# Designing a minibinder against Ferredoxin-1

The target is Ferredoxin-1 from Actinomycetes.

Target sequence: MTMRVSADRTVCVGAGLCALTAPGVFDQDDDGIVTVLTAEPAADDDRRTAREAGHLCPSGAVRVVEDTE

Starting binder sequence: SRARIRRLALRTFRAFERAVVERGVRDPRRYFRELMAIIRERAGLAARRVGVSPELARLFVDGIEARRRDFLRRFQ

The predicted pose of the binder on its target:
């Protein structure tokens, strides 16, 4: 199983919720805009929190795609 | 860590400050109030759903709010 995460920096409003929610996967640059630390998180905690970060993003900038059976 | 959370709060505030200054938001107090309500709600959901520390979530929200109050004084 794999998970791929991405973030649309042009849609991001800089709310910081993804970096708060999934600190192993997301951070903010100096302007508060989302950065992706790892596009394919492997650790269980990183995958679980990245999934929730996608749900909590207020602008829809964060996308999480899972390759399941 | 508390230091990382304070940094996130600062950077989040900078994004809001840019939106107010650069996009010419007509009502900065309303804009920031509405956005903070969303952030407060969703930081709480992160604590409940995926175990983000309630203290760190509170530190994040409080850090943004403190900077907002200082910033908005300049528009009185």
């Amino acid at each position: 199983m794999t998970m791929r995460v991405s973030a649309d920096r042009t849609v991001c409003v800089g709310a910081g919720l993804c970096a708060l929610t999934a600190p192993g996967v997301f951070d903010q640059d100096d302007d508060g805009i989302v950065t992706v630390l790892t596009a394919e998180p492997a650790a269980d905690d990183d995958r679980r929190t990245a999934r929730e970060a996608g749900h909590l993003c207020p602008s829809g900038a964060v996308r999480v795609v899972e390759d399941t059976e | 860590s508390r230091a990382r959370i304070r940094r996130l709060a600062l950077r989040t505030f900078r994004a809001f400050e840019r939106a107010v200054v650069e996009r010419g938001v007509r009502d900065p107090r309303r804009y920031f109030r509405e956005l903070m309500a969303i952030i407060r709600e969703r930081a709480g959901l992160a604590a409940r759903r995926v175990g983000v520390s309630p203290e760190l979530a509170r530190l994040f929200v409080d850090g943004i709010e403190a900077r907002r109050r200082d910033f908005l004084r300049r528009f009185q």

Every structure here is computed, and every verdict on binding is drawn from those modelled interfaces rather than from measurement.

## Around the target's A15, L20 and Q28

Step 1 makes the swap A43E in the binder's helix 2, where the alanine grazes the target's L17 and L20. When it is introduced into the starting design, predicted binding weakens. The glutamate still only grazes them, while binder R42 loses target P58 and binder A46 loses target T21. A larger, charged group probably sits poorly beside these leucines.

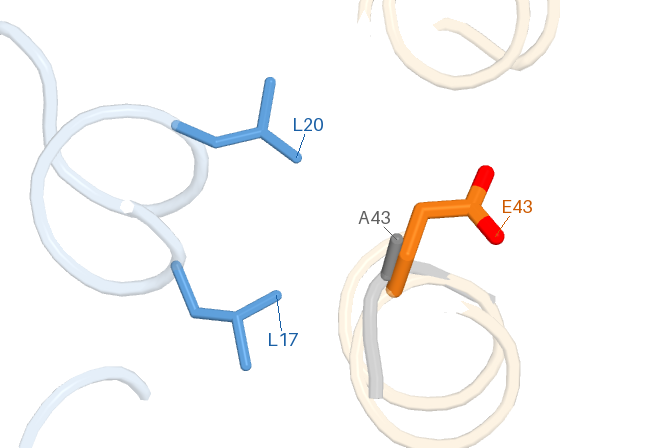
A43E beside target L17 and L20, with the old side chain in gray, the new one in orange and target residues in blue. Only one of the repeated predictions is pictured each time, with dashes for its possible hydrogen bonds; the discussion ignores those that don't recur across predictions.

Step 2 combines R4E, R11A and T12D in helix 1. Binder R4 and R11 form salt bridges with target D27 and D30, and binder T12 packs on target A15 and hydrogen-bonds to Q28. These swaps are expected to weaken binding greatly. The model finds no reliable placement for the binder. Removing positive charges and adding negative ones opposite an acidic patch is the likely cause.

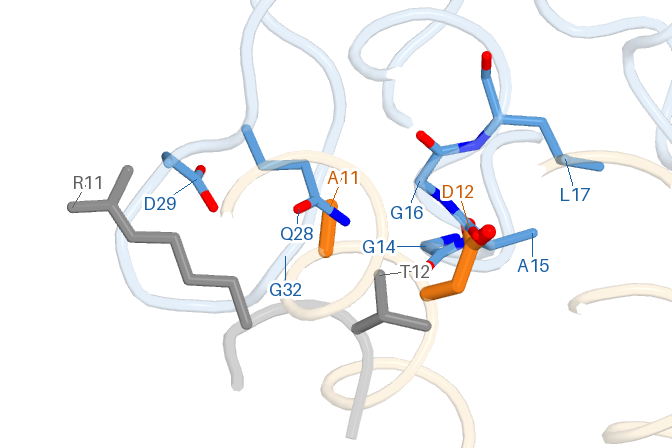
R11A and T12D, laid onto the earlier design's pose, near target A15, Q28 and D29.

Step 3 examines I5M, I39W, A46V and F60Y. In that order, the old residues brush target L20, rest on A15, rest on T21, and cover G16 and L20. Modelled binding is greatly diminished. Again no dependable pose emerges. Added bulk may crowd a close-fitting surface, but no single swap can be blamed.

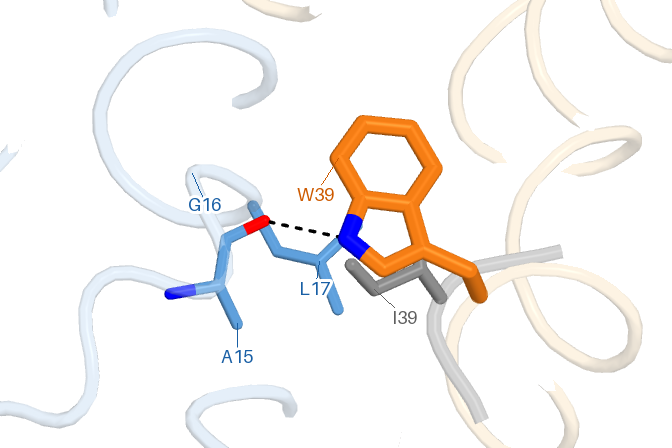
I39W near target A15, G16 and L17.

Step 4 is L56A in the binder's helix 3, where the leucine only skims target L20. The predicted outlook for binding is positive. The alanine skims L20 too, but binder L8 now packs against that residue, perhaps because the smaller side chain lets the surfaces settle together. L56A is carried forward in the best design so far.

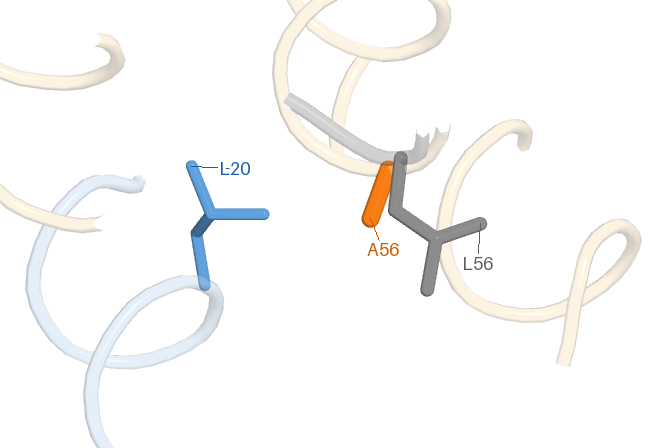
Binder L56A beside target L20.

## The edges and the supporting helices

Step 5 joins R4Y, R49D and V52Y. Binder R4 bridges to target D27 and hydrogen-bonds to the backbone of A19 and F26; binder R49 pairs with target E52; and binder V52, in a loop, packs on target L20 and T21. When these swaps enter the best design so far, predicted binding weakens. Y52 adds a hydrogen bond to the target's L20 backbone, but Y4 gives up D27 and F26, and D49 puts a negative charge beside E52. The lost charge pairing probably outweighs the gain.

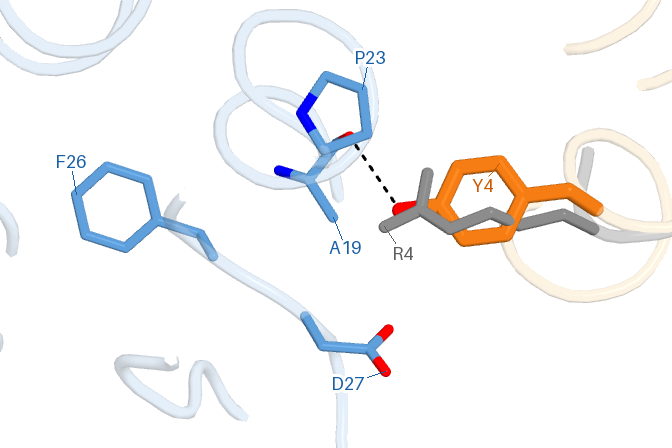
R4Y among target A19, P23, F26 and D27.

Step 6 tests I39M alone, at a helix 2 position that packs on target A15. It is expected to weaken binding. The methionine reaches target L17 as well as A15, but binder A46 slips off target T21. A gain in one place may be costing the fit further along the helix.

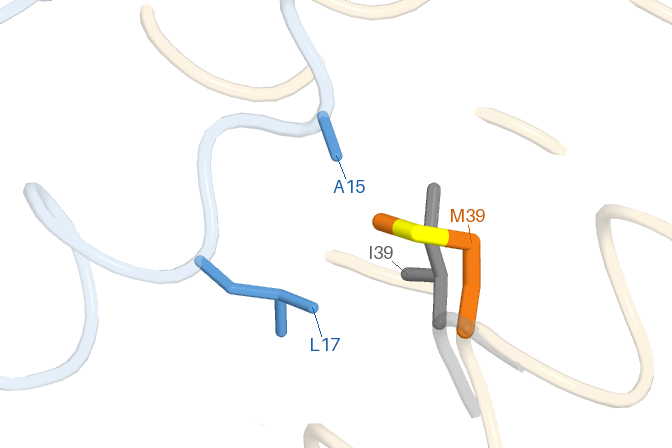
I39M near target A15 and L17.

Step 7 examines F75Y near the end of helix 3, where the phenylalanine has no lasting contact with the target. Predicted binding is essentially unaffected. The tyrosine makes none either, so its hydroxyl presumably has little to offer, and the swap is not kept.

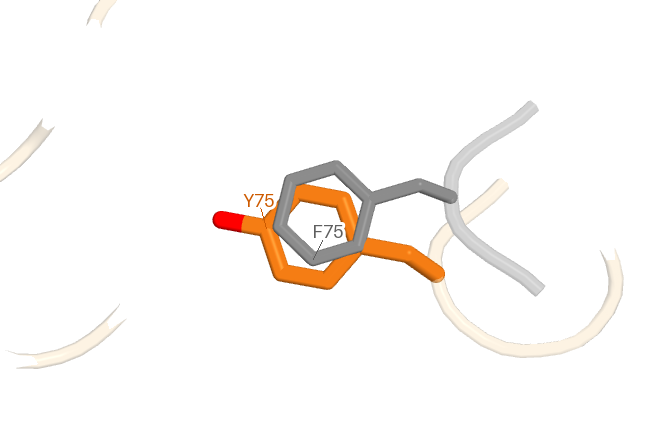
F75Y, with no target residue close enough to draw.

## The acidic loop and the target's L56

Step 8 brings together E17R, R18K, I39M and I64T. Binder R18 forms a salt bridge with target D31, I39 rests on target A15, and the other two have no steady partner. The computed outlook is strongly positive. K18 keeps the bridge and M39 keeps the packing. Target D31 also gains packing from binder R14 and a backbone hydrogen bond with binder A15, although binder R4 loses target F26 and binder R42 loses target P58.

E17R makes helix 1 more positive, which may suit the acidic loop even without direct contact. Credit cannot be assigned, however, and I39M fared worse on its own. All four swaps are carried forward.

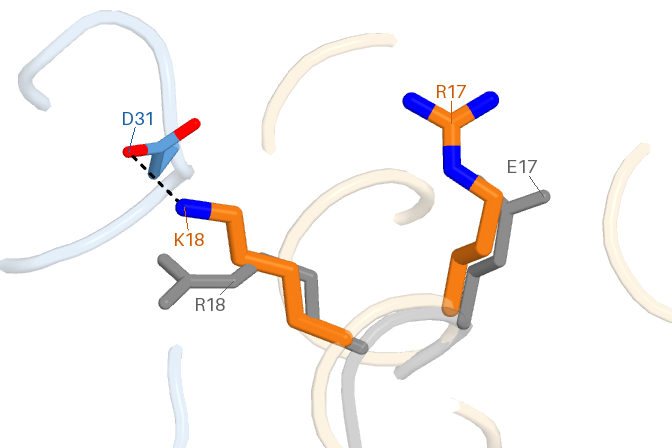
R18K and E17R near target D31.

Step 9 combines R4Q, L8I, R42E and L45V. Binder R4 now packs on target P23, L8 on A19 and L20, and L45 on L56. Binder R42 lies against target L17 and L56 and hydrogen-bonds to the backbone of L56 and C57. When these swaps are introduced, predicted binding weakens sharply. E42 keeps the packing but not the hydrogen bonds, I8 trades L20 for G16, and Q4 hardly reaches P23. Glutamate cannot donate to backbone carbonyls as arginine can, which may explain part of the drop.

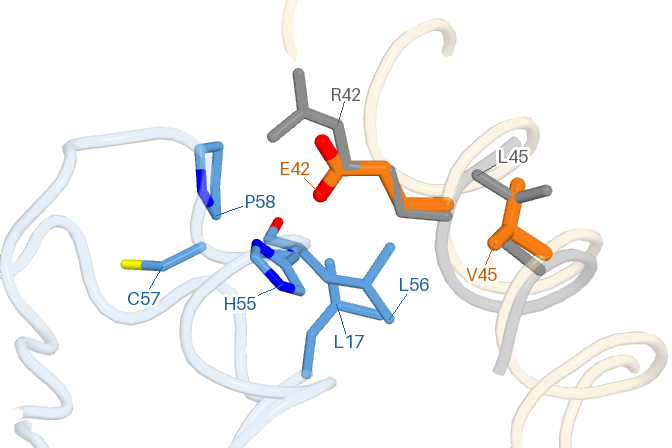
R42E and L45V near target L17, L56, C57 and P58.

Step 10 makes R4Q, R14K and K18S. Binder R4 rests on target P23, R14 hydrogen-bonds to the D30 backbone and packs on D31, and K18 pairs with D31. The set is expected to weaken binding. Q4 and S18 have no steady partners, K14 only brushes the loop, and binder A15 loses its backbone bond to target D31. The loop seems to favor side chains with both reach and positive charge.

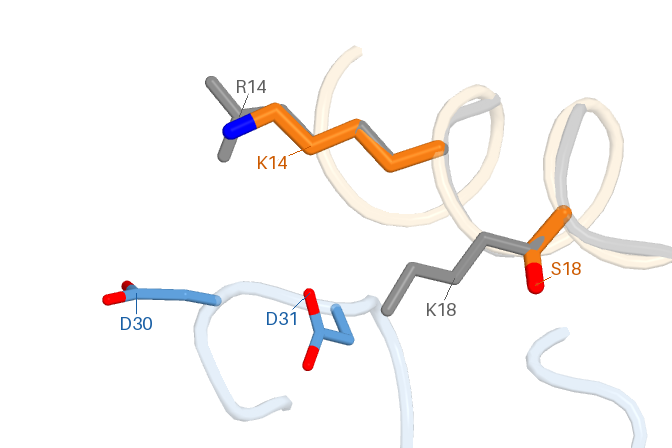
R14K and K18S beside target D30 and D31.

## Close packing at the target's T21, R48 and G14

Step 11 examines A43V, A46T, V50P and F60V. Binder A43 grazes target L17 and L20, A46 packs on T21, and F60 covers G16 and L20. Binder V50 rests on target R48, T49 and E52, with a backbone hydrogen bond to R48. Modelled binding is greatly diminished. No trustworthy pose is found, so explanations are tentative: proline may distort the end of helix 2, branched residues may crowd the alanine sites, and valine cannot fill a phenylalanine's space.

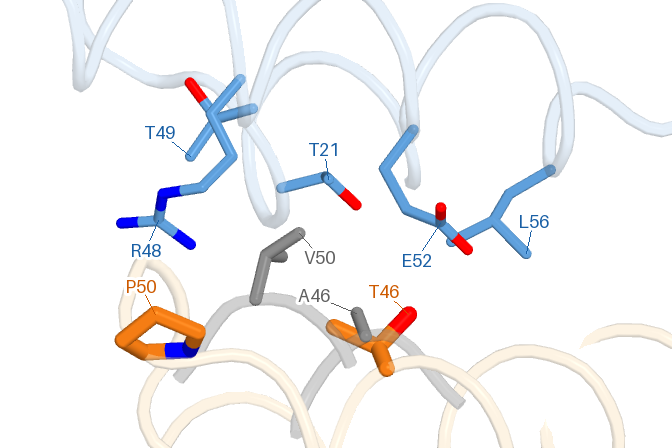
V50P and A46T, laid onto the earlier design's pose, near target T21, R48, T49 and E52.

Step 12 is A15E in the binder's helix 1. This alanine packs on target G14 and shares a backbone hydrogen bond with D31. The predicted outlook is negative. The glutamate reaches target V13 and I33 as well as G14, but the backbone bond disappears and binder R14 stops packing on D31. A longer side chain may push the acidic loop away.

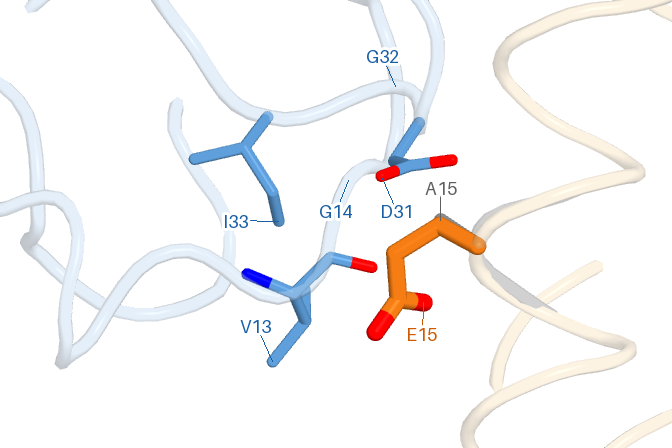
Binder A15E among target V13, G14, D31 and I33.

Step 13 combines A15M, R42K and A56V. Binder A15 meets target G14 and D31, R42 bonds to the backbone of target L56 and C57, and A56 skims target L20. When these swaps are introduced, predicted binding weakens sharply. The uncharged M15 makes the same trade as E15, suggesting that size matters here. K42 loses the backbone bonds despite keeping the charge, while V56 still just skims L20. Binder A46 and R49 also lose their packing on the target.

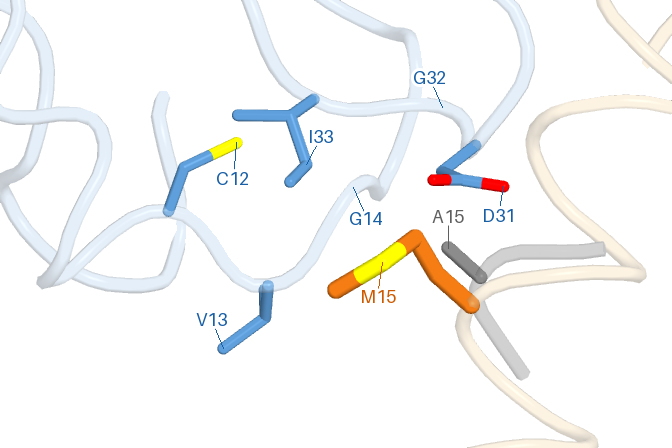
Binder A15M among target V13, G14, D31 and I33.

## The target's 28–31 stretch and the face beside it

Step 14 makes R7H, K18D and Y31I. Binder R7 has no steady partner, K18 bridges to target D31, and Y31 grazes target V13. The swaps are expected to weaken binding greatly. H7 and I31 make no lasting contact, and D18 sets a like charge next to D31. Binder R14 and A15 lose their hold on D31, and M39 leaves target A15. Repulsion is a plausible main cause, though it is not isolated.

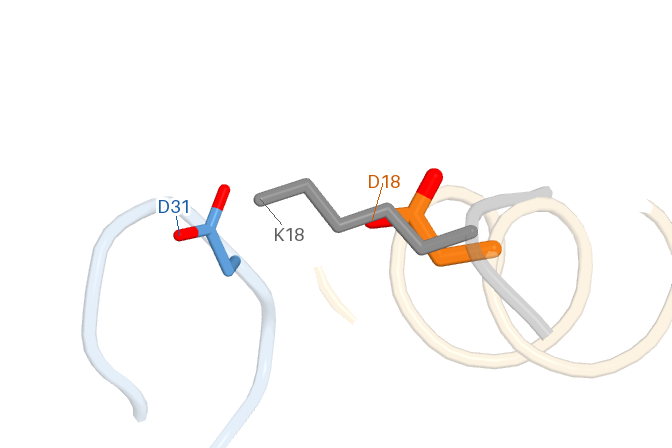
K18D beside target D31.

Step 15 examines F60H, replacing the helix 3 ring that packs on target G16 and L20. Predicted binding is diminished. Histidine keeps both contacts and adds a hydrogen bond to the target's A15 backbone, while binder I38 gains target P58 and binder A46 loses T21. The smaller, more polar ring probably suits this nonpolar patch less well.

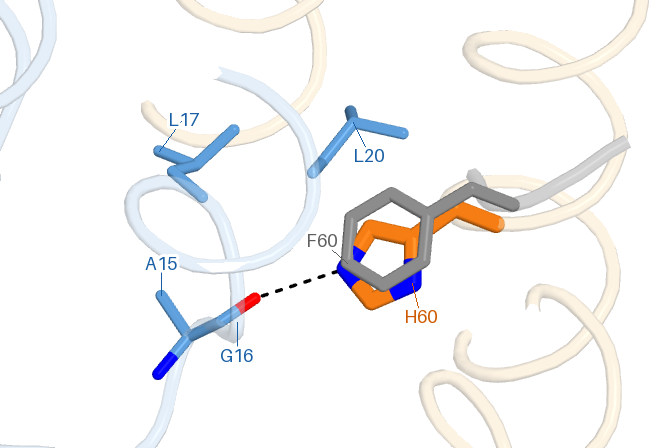
F60H near target A15, G16, L17 and L20.

Step 16 is R11M. The arginine lies along target Q28, D29 and D30, bonding to the Q28 backbone and forming a salt bridge with D30. The computed outlook is negative. Methionine still packs on Q28 and D30 but makes neither polar bond. Binder T12 shifts its hydrogen bonding from target Q28 to the G14 and A15 backbone, and binder R14 leaves D31. Length alone apparently cannot replace arginine's charged tip.

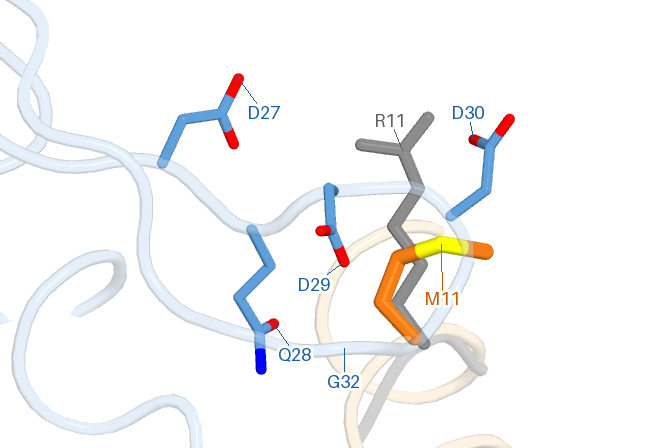
R11M beside target Q28, D29 and D30.

Step 17 combines R11N, R42W and A57E. Binder R11 holds target Q28 and D30, R42 bonds to the L56 and C57 backbone, and A57 brushes L20. When these swaps are introduced, predicted binding weakens sharply. N11 bonds to the D29 backbone but has no salt bridge, E57 has no steady partner, and binder R14 lets go of the loop. W42 spreads onto target G14, C18, C57 and P58 without the arginine's hydrogen bonds. Broader packing seems not to repay the polar losses.

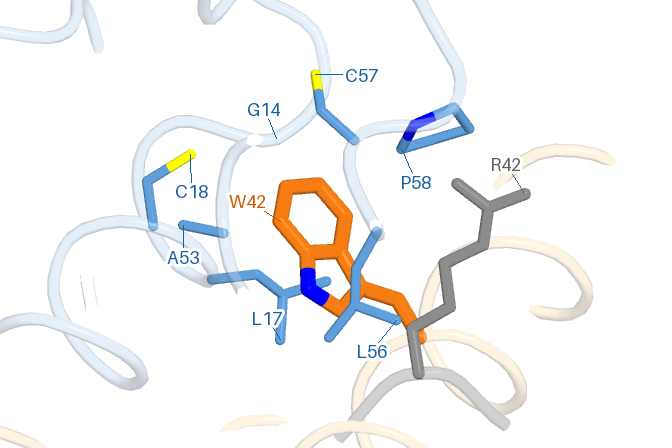
R42W among target G14, L17, C18, L56, C57 and P58.

## The binder's periphery and the helix faces

Step 18 makes A3P near the start of helix 1, with A66S and R68M in helix 3. Neither alanine has a steady target contact, and R68 only grazes target G14. The swaps are expected to improve binding. None of the new residues steadily touches the target, so the contacts do not explain the gain. All three are carried forward.

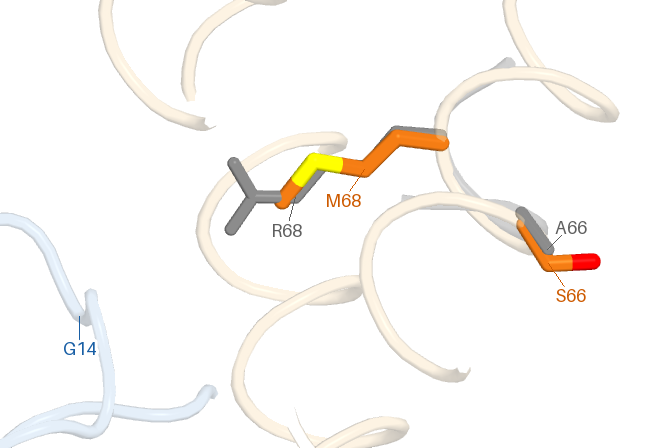
R68M and A66S, with target G14.

Step 19 examines R11N, I38H and L45M. Binder R11 grips target Q28 and D30, I38 skims P58, and L45 packs on L56. Modelled binding is greatly diminished. M45 keeps its packing and H38 has no steady contact. N11 again trades the D30 salt bridge and Q28 backbone bond for a bond to D29. Binder R4 and R7 gain bridges to target D27, but R14 leaves the loop and M39 leaves target A15. As in steps 16 and 17, replacing R11 appears to unsettle its neighbors.

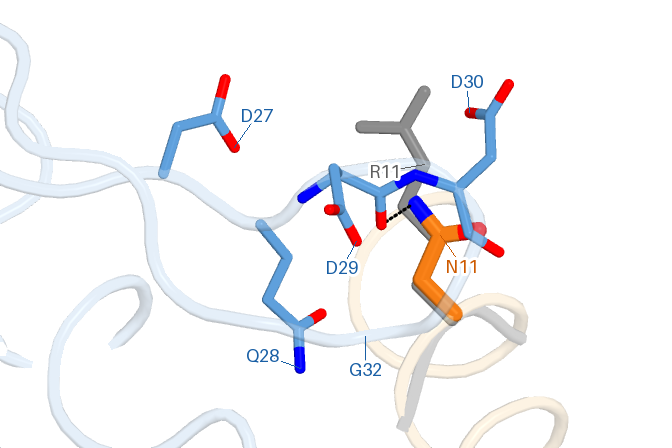
R11N beside target Q28, D29 and D30.

## What this target wants from a binder

The best design overall comes from step 18 and carries A3P, E17R, R18K, I39M, L56A, I64T, A66S and R68M. Its interface is confidently modelled, and it is predicted to bind far better than the starting design.

Final binder sequence: SRPRIRRLALRTFRAFRKAVVERGVRDPRRYFRELMAIMRERAGLAARRVGVSPEAARLFVDGTESRMRDFLRRFQ

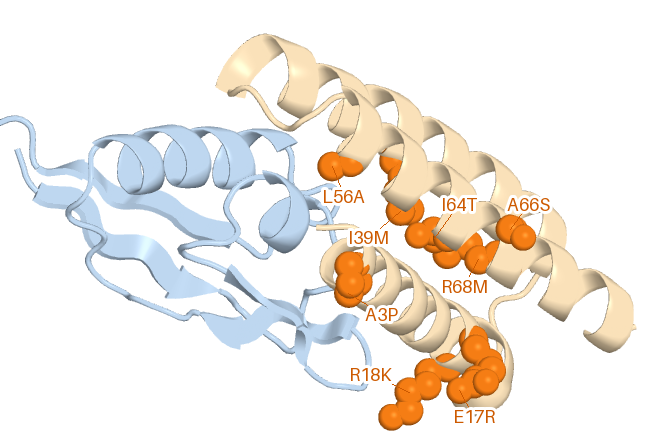
The whole final complex, with the target in pale blue, the binder in pale orange and side chains that differ from the start as orange spheres.

The predictions favor long, positive side chains facing the target's acidic residues: binder R11 and R14 at D30 and D31, lysine or arginine at position 18 against D31, and R49 against E52. They also favor arginine at binder position 42, where it combines packing with hydrogen bonding to the target's L56 backbone, as glutamate, lysine and tryptophan do not.

Between these anchors, they favor a close, mostly nonpolar fit. Binder L8, V52 and F60 gather on target L20, T12 and M39 meet target A15, L45 meets target L56, and V50 rests on target T49 and E52. Alanine suits binder positions 15, 43, 46 and 56. Single swaps support the choices at 11, 15, 43, 56 and 60, while the others rest on grouped swaps or modelled contacts.

The predictions argue against acidic groups facing the target's carboxylates, bulk at the alanine sites, and a more polar ring at position 60. An added contact is no guarantee of better predicted binding when it costs an existing one elsewhere.